Nanobody design against a PorT family protein from Bacteroidota

Target sequence: MSYFKILSLLGFLFTATFPAIGQEKADDSRNKIQFGLKAGLNYSNVYNRKGEAFKPMAKPGFVGGGFVSIPLTTHMGAQIELLYSQKGFSATGIILGEPYDFKRTSSYIDLPLLFAFKPSTLLTLLGGPQYSYLVRQKDVFATAGSSIEQEQEFLKDDERVHTFCFVLGADVNLKNFIVSGRAGWDLLDNSKNEVTATPKYKNAWIQMTLGYRFYQ

Starting nanobody, numbered sequentially along the chain: QVQLQESGGGLVQAGGSLRLSCAASGNIFRTLIMGWYRQAPGKERELVASINSSGRTNYADSVKGRFTISRDNAKNTVYLQMNSLKPEDTAVYYCAAAVYPRNDGGRTPYLFPLYWGQGTQVTVSS

Modelled complex:
Amino acid sequence: MSYFKILSLLGFLFTATFPAIGQEKADDSRNKIQFGLKAGLNYSNVYNRKGEAFKPMAKPGFVGGGFVSIPLTTHMGAQIELLYSQKGFSATGIILGEPYDFKRTSSYIDLPLLFAFKPSTLLTLLGGPQYSYLVRQKDVFATAGSSIEQEQEFLKDDERVHTFCFVLGADVNLKNFIVSGRAGWDLLDNSKNEVTATPKYKNAWIQMTLGYRFYQ
Amino acid sequence: QVQLQESGGGLVQAGGSLRLSCAASGNIFRTLIMGWYRQAPGKERELVASINSSGRTNYADSVKGRFTISRDNAKNTVYLQMNSLKPEDTAVYYCAAAVYPRNDGGRTPYLFPLYWGQGTQVTVSS
Repeated sequence: MSYFKILSLLGFLFTATFPAIGQEKADDSRNKIQFGLKAGLNYSNVYNRKGEAFKPMAKPGFVGGGFVSIPLTTHMGAQIELLYSQKGFSATGIILGEPYDFKRTSSYIDLPLLFAFKPSTLLTLLGGPQYSYLVRQKDVFATAGSSIEQEQEFLKDDERVHTFCFVLGADVNLKNFIVSGRAGWDLLDNSKNEVTATPKYKNAWIQMTLGYRFYQ
Repeated sequence: QVQLQESGGGLVQAGGSLRLSCAASGNIFRTLIMGWYRQAPGKERELVASINSSGRTNYADSVKGRFTISRDNAKNTVYLQMNSLKPEDTAVYYCAAAVYPRNDGGRTPYLFPLYWGQGTQVTVSS
């Protein structure tokens, strides 16, 4: 088969494919690449499988960043997000006759890679894997009249700095504004060393954000 | 890696006084709460006194007004001044500290580690 016949066939297939894609509603916002910013709150907790001697409670944290939405069809797409996301937990108890409060804030850079289903212009359903990078971890221990903080140096420890998560959620799209809900959880434990005697846990969170799309 | 060392115990007559000391050493970020427990023969270990980093104190009812706890945060040291001692104060006295260790030390199995000294005997004769 000659080079011209192959090139012509490829060109014809390319042309026939593009008109069919272009026949979707071109003015439909679901057919356009979109980007924006979002900010909101996590409500995060942990669960442990081994070595725990504490009762964790959920705590609020900040989340914010940007996203890019890439259409595949009118009803399906992909969304990539880059977020600064505060997770962790709190705990309370009594020690040596003194009530205490404890809070751990674990701050991550989250990179969700989400599949999107868009049954309408109003609603988007999202889910997929997430890569997370631990950038800081801060513990606050408080008693009556005092509070003590320690930032951990986890680069030298067995803390898992690179982790993977799964995320599910939905967006309600109101023109340029987005109200988003997510649920997410770690797939790997907080510790990379199986022999270290330490409480092992995974983060789990519910996330609510308000977003704004630019230039579409 | 955190160690607690008690001193100051011994034999004293009823109505006398003793002063216990306990120093925390090792890989310490903060001493959060320090205190004293005691265990008389055949009895459970009981809290005698505690003091947090801001100086707030807690005393057992049986020692209020007779014992005074104090601390030196710079030395990670707690003191128990025991006055008007009674024969029922006879026990092994244990220093206890809630210590948040420096994170470059060994990992602990607890979120909030509590450390104990080896104990010092206090004997009050009648």

All structures and effects described here are computed predictions, and none has been confirmed by experiment.

Step 1. The nanobody takes Leu32 to Pro in CDR1, Ser54 to Gly in CDR2 and Leu111 to Gly in CDR3. Leu32 rests on target Phe141 and Ile148, Ser54 grazes target Ala144 and Gly145, and Leu111 lies against target Phe54, Phe89 and Phe102. Predicted binding is essentially unchanged, so the starting design remains the parent sequence. Pro32 keeps both partners, while neither glycine holds a contact, suggesting that Leu111 is dispensable despite its aromatic neighbours.

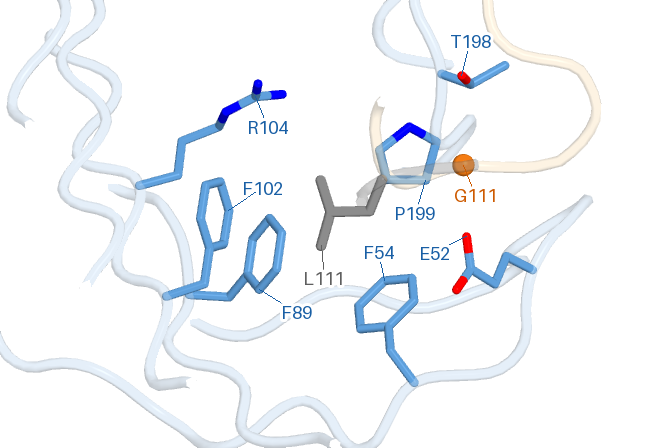
Leu111 to Gly near target Phe54, Phe89 and Phe102, with the old side chain gray, the new residue orange and target residues blue. Here and below, any dashes link polar atoms that lie close in one sampled model; some don't hold up in repeat predictions, and the text doesn't count them.

Step 2. Leu32 to Pro and Leu111 to Gly return with Tyr100 to Met in CDR3, where the tyrosine touches target Gln150 and hydrogen-bonds to target Gln152. The set is predicted to boost binding and becomes the parent sequence. The pose shifts: Met100 joins Pro32 on target Phe141 and Ile148, while binder Tyr110 reaches target Pro199 and binder Phe112 reaches target Phe54. Comparison with step 1 points to flexible, nonpolar methionine suiting this hydrophobic patch, although the variants also differ at position 54.

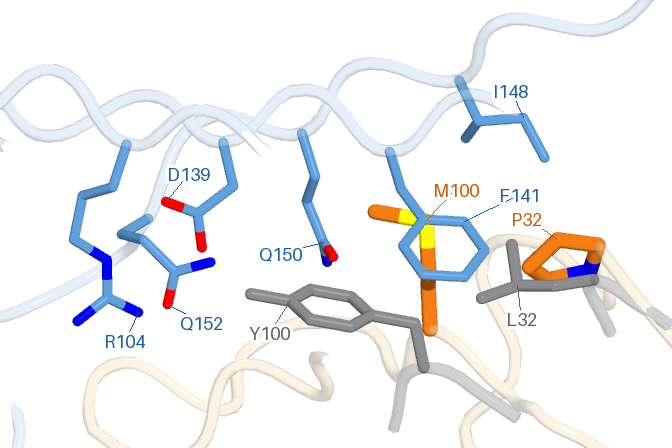
Tyr100 to Met and Leu32 to Pro beside target Phe141, Ile148, Gln150 and Gln152.

Step 3. Ser50 to Asp in CDR2 accompanies Arg107 to Pro in CDR3. Ser50 sits against target Leu96 and hydrogen-bonds to its backbone; Arg107 forms a salt bridge with target Asp158 and touches target Thr196. Together they are predicted to diminish binding and are dropped. No reliable pose emerges, but placing a carboxylate against a leucine is plausibly costly.

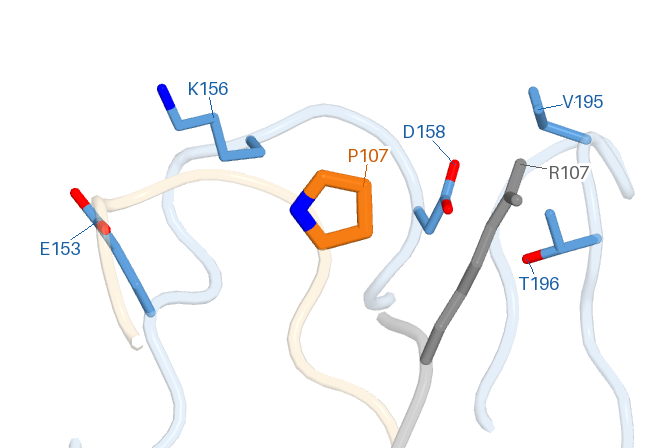
Arg107 to Pro, overlaid on the earlier pose, near target Asp158 and Thr196.

Step 4. Within CDR3, Ala96 to Pro alters a contact with target Leu96, and Met100 to Ser alters one with target Phe141 and Ile148. Diminished binding is predicted, and the parent sequence stands. The variant cannot be placed with confidence. Serine may cover the hydrophobic patch poorly, or proline may distort the base of the loop.

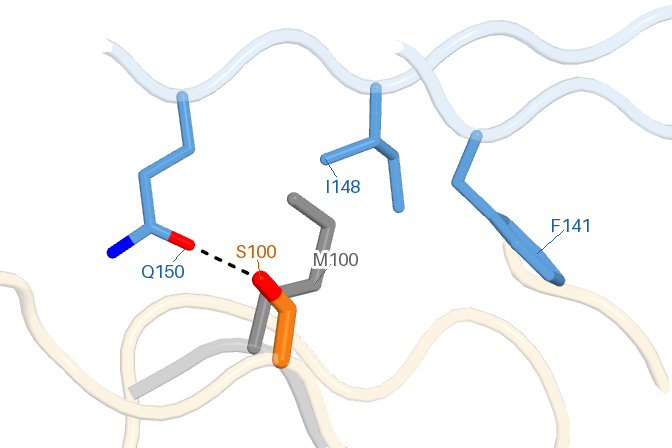
Met100 to Ser beside target Phe141, Ile148 and Gln150.

Step 5. Asn52 to Arg and Arg56 to Ser in CDR2 come with Gly111 to Pro. Asn52 hydrogen-bonds to target Glu98 and the backbone of target Ala144, Arg56 leans on that alanine, and Gly111 skims target Tyr100. This combination is predicted to diminish binding and is set aside. Arg52 forms a salt bridge with target Glu98 and Pro111 meets target Phe102, but Ser56 has no stable partner. Binder Ser53 and Asn58 lose hydrogen bonds to target Ser146 and the Gly97 backbone, so the new charge pair probably fails to repay a disrupted network.

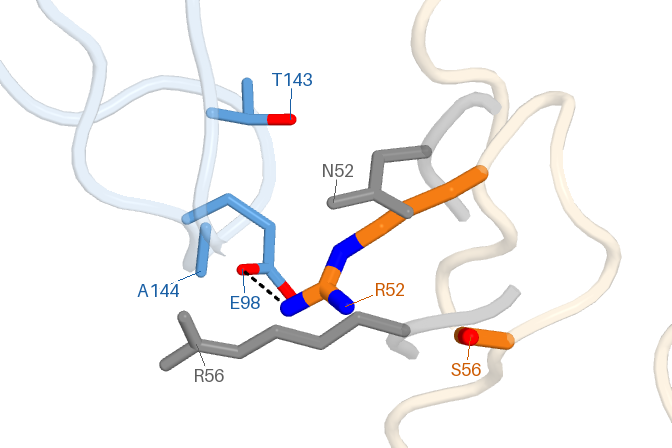
Asn52 to Arg and Arg56 to Ser near target Glu98, Thr143 and Ala144.

Step 6. CDR3 receives Asp104 to Trp, Arg107 to Ser and Pro113 to Ala. Asp104 brushes target Glu153, Arg107 engages target Asp158 and Thr196, and Pro113 rests on target Ile95. The substitutions are predicted to boost binding greatly, and all carry forward. Trp104 lies against target Arg104, Ser107 only grazes target Thr198, and Ala113 has no lasting contact. Binder Ile33 gains target Phe141, binder Pro109 gains target Pro199, and binder Asn58 hydrogen-bonds to target Glu98. The broad indole may outweigh the lost salt bridge, though no substitution is tested alone.

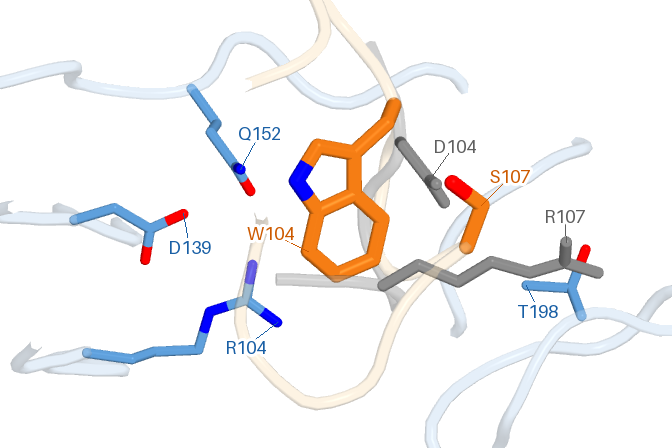
Arg107 to Ser and Asp104 to Trp near target Arg104 and Thr198, with the old binder overlaid on the new pose.

Step 7. Pro32 to Ser and Met100 to Val change residues that share target Phe141 and Ile148, while Asn52 to Tyr replaces a hydrogen-bond partner of target Glu98, Thr143 and Ala144. Binding is predicted to diminish sharply, and the parent sequence is kept. Without a trustworthy pose, reduced hydrophobic coverage and crowding by tyrosine remain only possible causes.

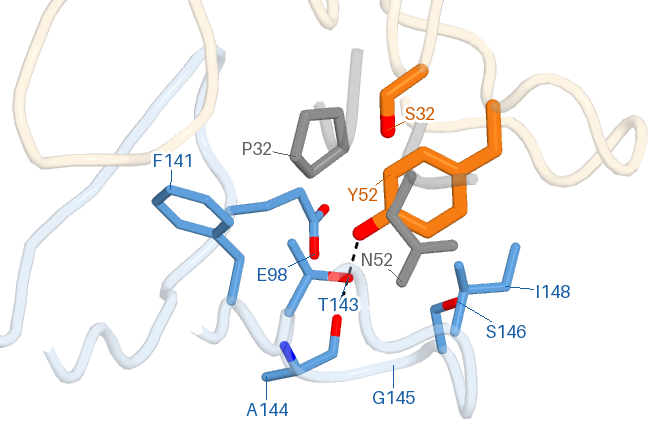
Asn52 to Tyr and Pro32 to Ser near target Glu98, Phe141, Thr143 and Ile148.

Step 8. Arg30 to Ser in CDR1 is paired with Gly106 to Pro in CDR3. Arg30 contacts target Ile148, and Gly106 lightly touches target Glu159, Ser191 and Thr198. Predicted binding holds about level, so neither is adopted. Ser30 still meets target Ile148, suggesting that this contact does not require arginine. Pro106 makes only glancing contacts, and binder Ser54 and Asn58 lose hydrogen bonds to the target backbone.

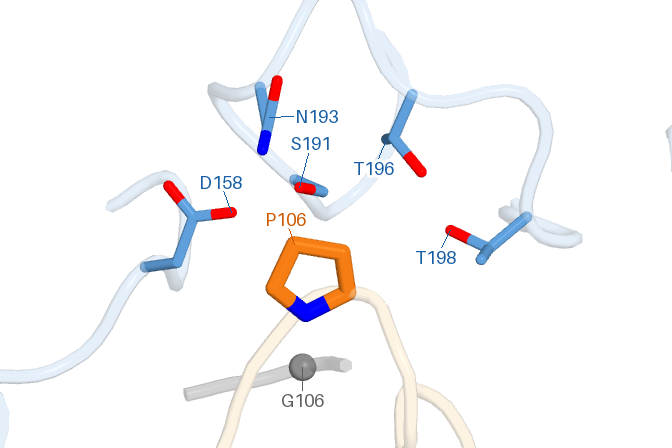
Gly106 to Pro near target Asp158, Asn193 and Thr198, with the old binder overlaid on the new pose.

Step 9. Asn58 to Pro in CDR2 joins Ala98 to Leu and Leu114 to Trp in CDR3. Asn58 hydrogen-bonds to target Gly97 and Glu98, while Ala98 sits against target Ile95, which Leu114 just reaches. The trio is predicted to diminish binding greatly and is discarded. The pose is uncertain, but proline cannot reproduce those hydrogen bonds, and the larger side chains may crowd the isoleucine.

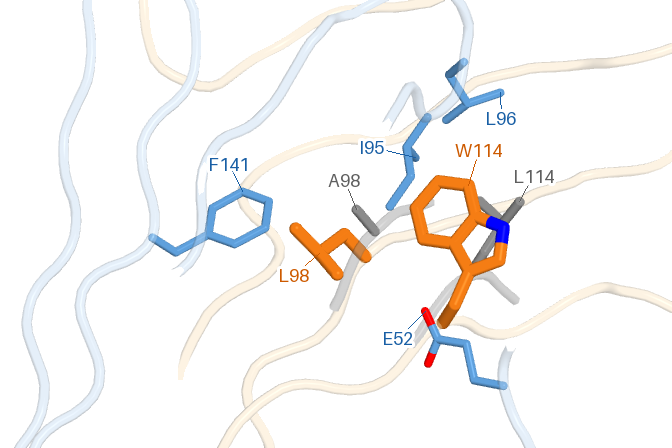
Leu114 to Trp and Ala98 to Leu near target Ile95 and Leu96.

Step 10. CDR1 takes Arg30 to Lys and Pro32 to Asp. Both old residues touch target Ile148, and Pro32 also touches target Phe141. The prediction is for strongly diminished binding, leaving the parent sequence in place. Neither new residue holds a contact, and binder Ile33, Ser53 and Phe112 each lose one, despite gains at binder Arg102 and Leu114. Since lysine preserves the charge, aspartate facing a nonpolar patch seems the likelier cause.

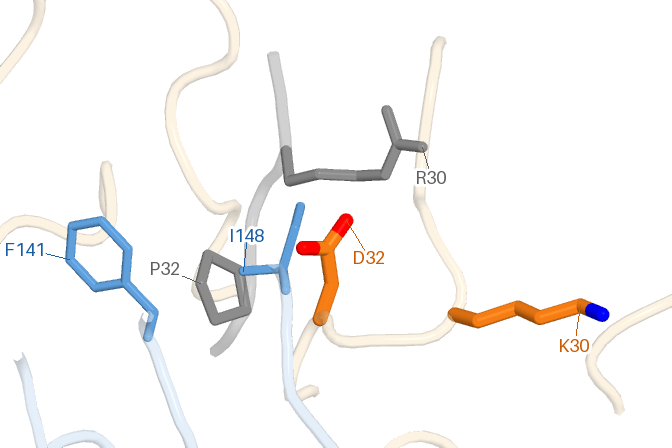
Pro32 to Asp and Arg30 to Lys beside target Phe141 and Ile148.

Step 11. Ile33 to Asn in CDR1 comes with Tyr110 to Ile in CDR3. Ile33 nestles among target Ile95, Leu96, Glu98, Phe141 and Thr143, and Tyr110 lies against target Phe54 and Phe89. The pair is predicted to diminish binding severely and is not kept. No dependable pose results; a polar amide in a largely hydrophobic site and the loss of an aromatic ring could both contribute.

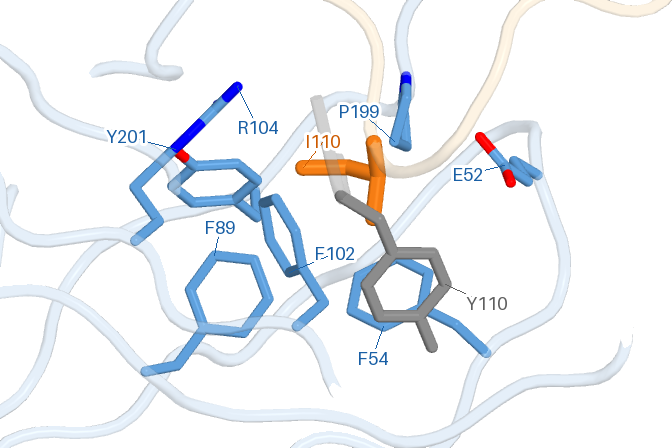
Tyr110 to Ile near target Phe54, Phe89 and Tyr201.

Step 12. Ile33 to Trp and Ala98 to Tyr alter neighbours of target Ile95, while Tyr110 to Leu replaces the ring against target Phe54 and Phe89. Predicted binding diminishes steeply, and the parent sequence stays. The model finds no convincing placement. Positions 33 and 98 may lack room for rings, and leucine may be a poor stand-in for aromatic packing.

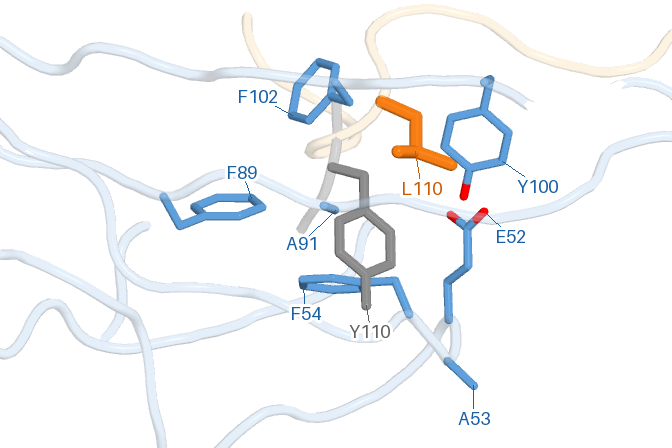
Tyr110 to Leu near target Phe54, Phe89 and Phe102.

Step 13. Pro32 to Tyr and Met100 to Ala redistribute the bulk over target Phe141 and Ile148. This is predicted to diminish binding greatly, and both are dropped. In a shifted pose, Tyr32 has no stable partner and Ala100 keeps only target Phe141. CDR3 gains some contacts, but binder Phe29, Arg30 and Ile33 each lose one, suggesting that a large residue at 32 cannot compensate for a small one at 100.

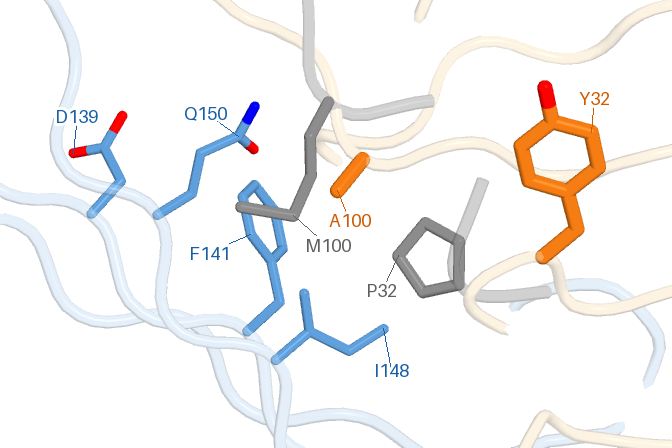
Met100 to Ala and Pro32 to Tyr beside target Phe141 and Ile148.

Step 14. Gly105 to Asp and Gly106 to Pro change adjacent CDR3 residues. Gly105 brushes target Asp158 and Glu159, and Gly106 skims target Glu159, Ser191 and Thr198. The pair is predicted to boost binding and is retained. Asp105 has no persistent contact, but Pro106 rests on target Asp158, and binder Trp104 gains target Asp158, Glu159 and Ser191. Replacing both glycines may stiffen the loop and seat the tryptophan. Proline brings no gain alongside Ser30 in step 8, so it cannot take sole credit.

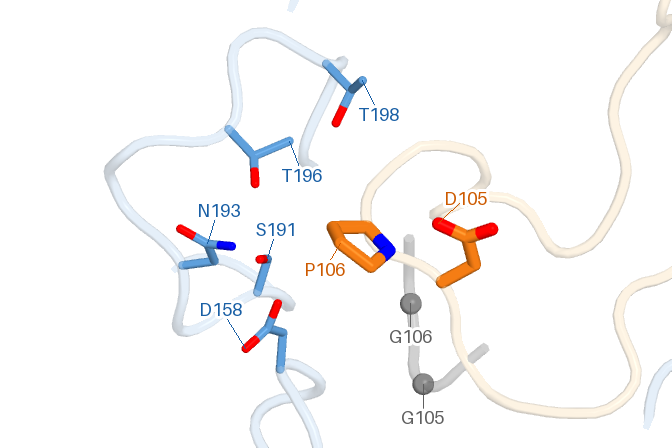
Gly106 to Pro and Gly105 to Asp near target Asp158 and Ser191, with the old binder overlaid on the new pose.

The best design combines the substitutions of steps 2, 6 and 14, which together are predicted to boost binding greatly over the start, with a confidently modelled interface.

Final sequence: QVQLQESGGGLVQAGGSLRLSCAASGNIFRTPIMGWYRQAPGKERELVASINSSGRTNYADSVKGRFTISRDNAKNTVYLQMNSLKPEDTAVYYCAAAVMPRNWDPSTPYGFALYWGQGTQVTVSS

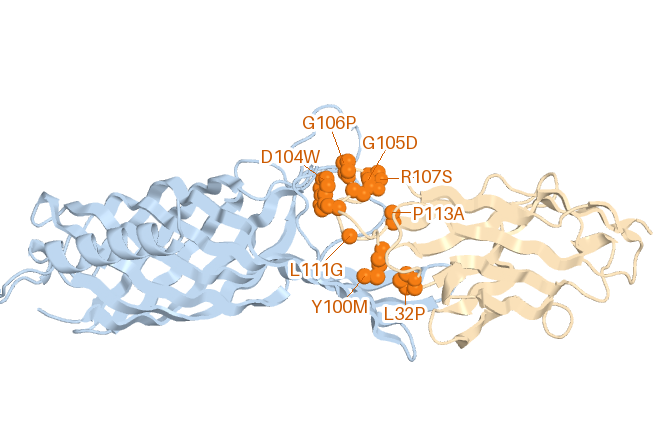
The final complex, with the target pale blue, the binder pale orange and side chains that differ from the start as orange spheres.

The predictions favor closely fitted nonpolar residues at the core: binder Pro32 and Met100 over target Phe141 and Ile148, and binder Ile33 with small Ala96 and Ala98 around target Ile95 and Leu96. Aromatic binder Tyr110 and Phe112 cover the region of target Phe54, Phe89 and Phe102. Compact polar residues at binder positions 50, 52, 53 and 58 supply hydrogen bonds to target Glu98, Thr143, Ser146 and nearby backbone. Binder Trp104, followed by Asp105 and Pro106, extends the interface to target Asp158, Glu159 and Asn190, while the original binder Arg107 and Leu111 appear replaceable.

Because the substitutions come in groups, what to avoid is inferred. The predictions disfavor designs with aspartate at binder position 32 or 50, added bulk at 32, 33, 52 or 98, a polar residue at 33, a short side chain at 100, or no aromatic ring at 110.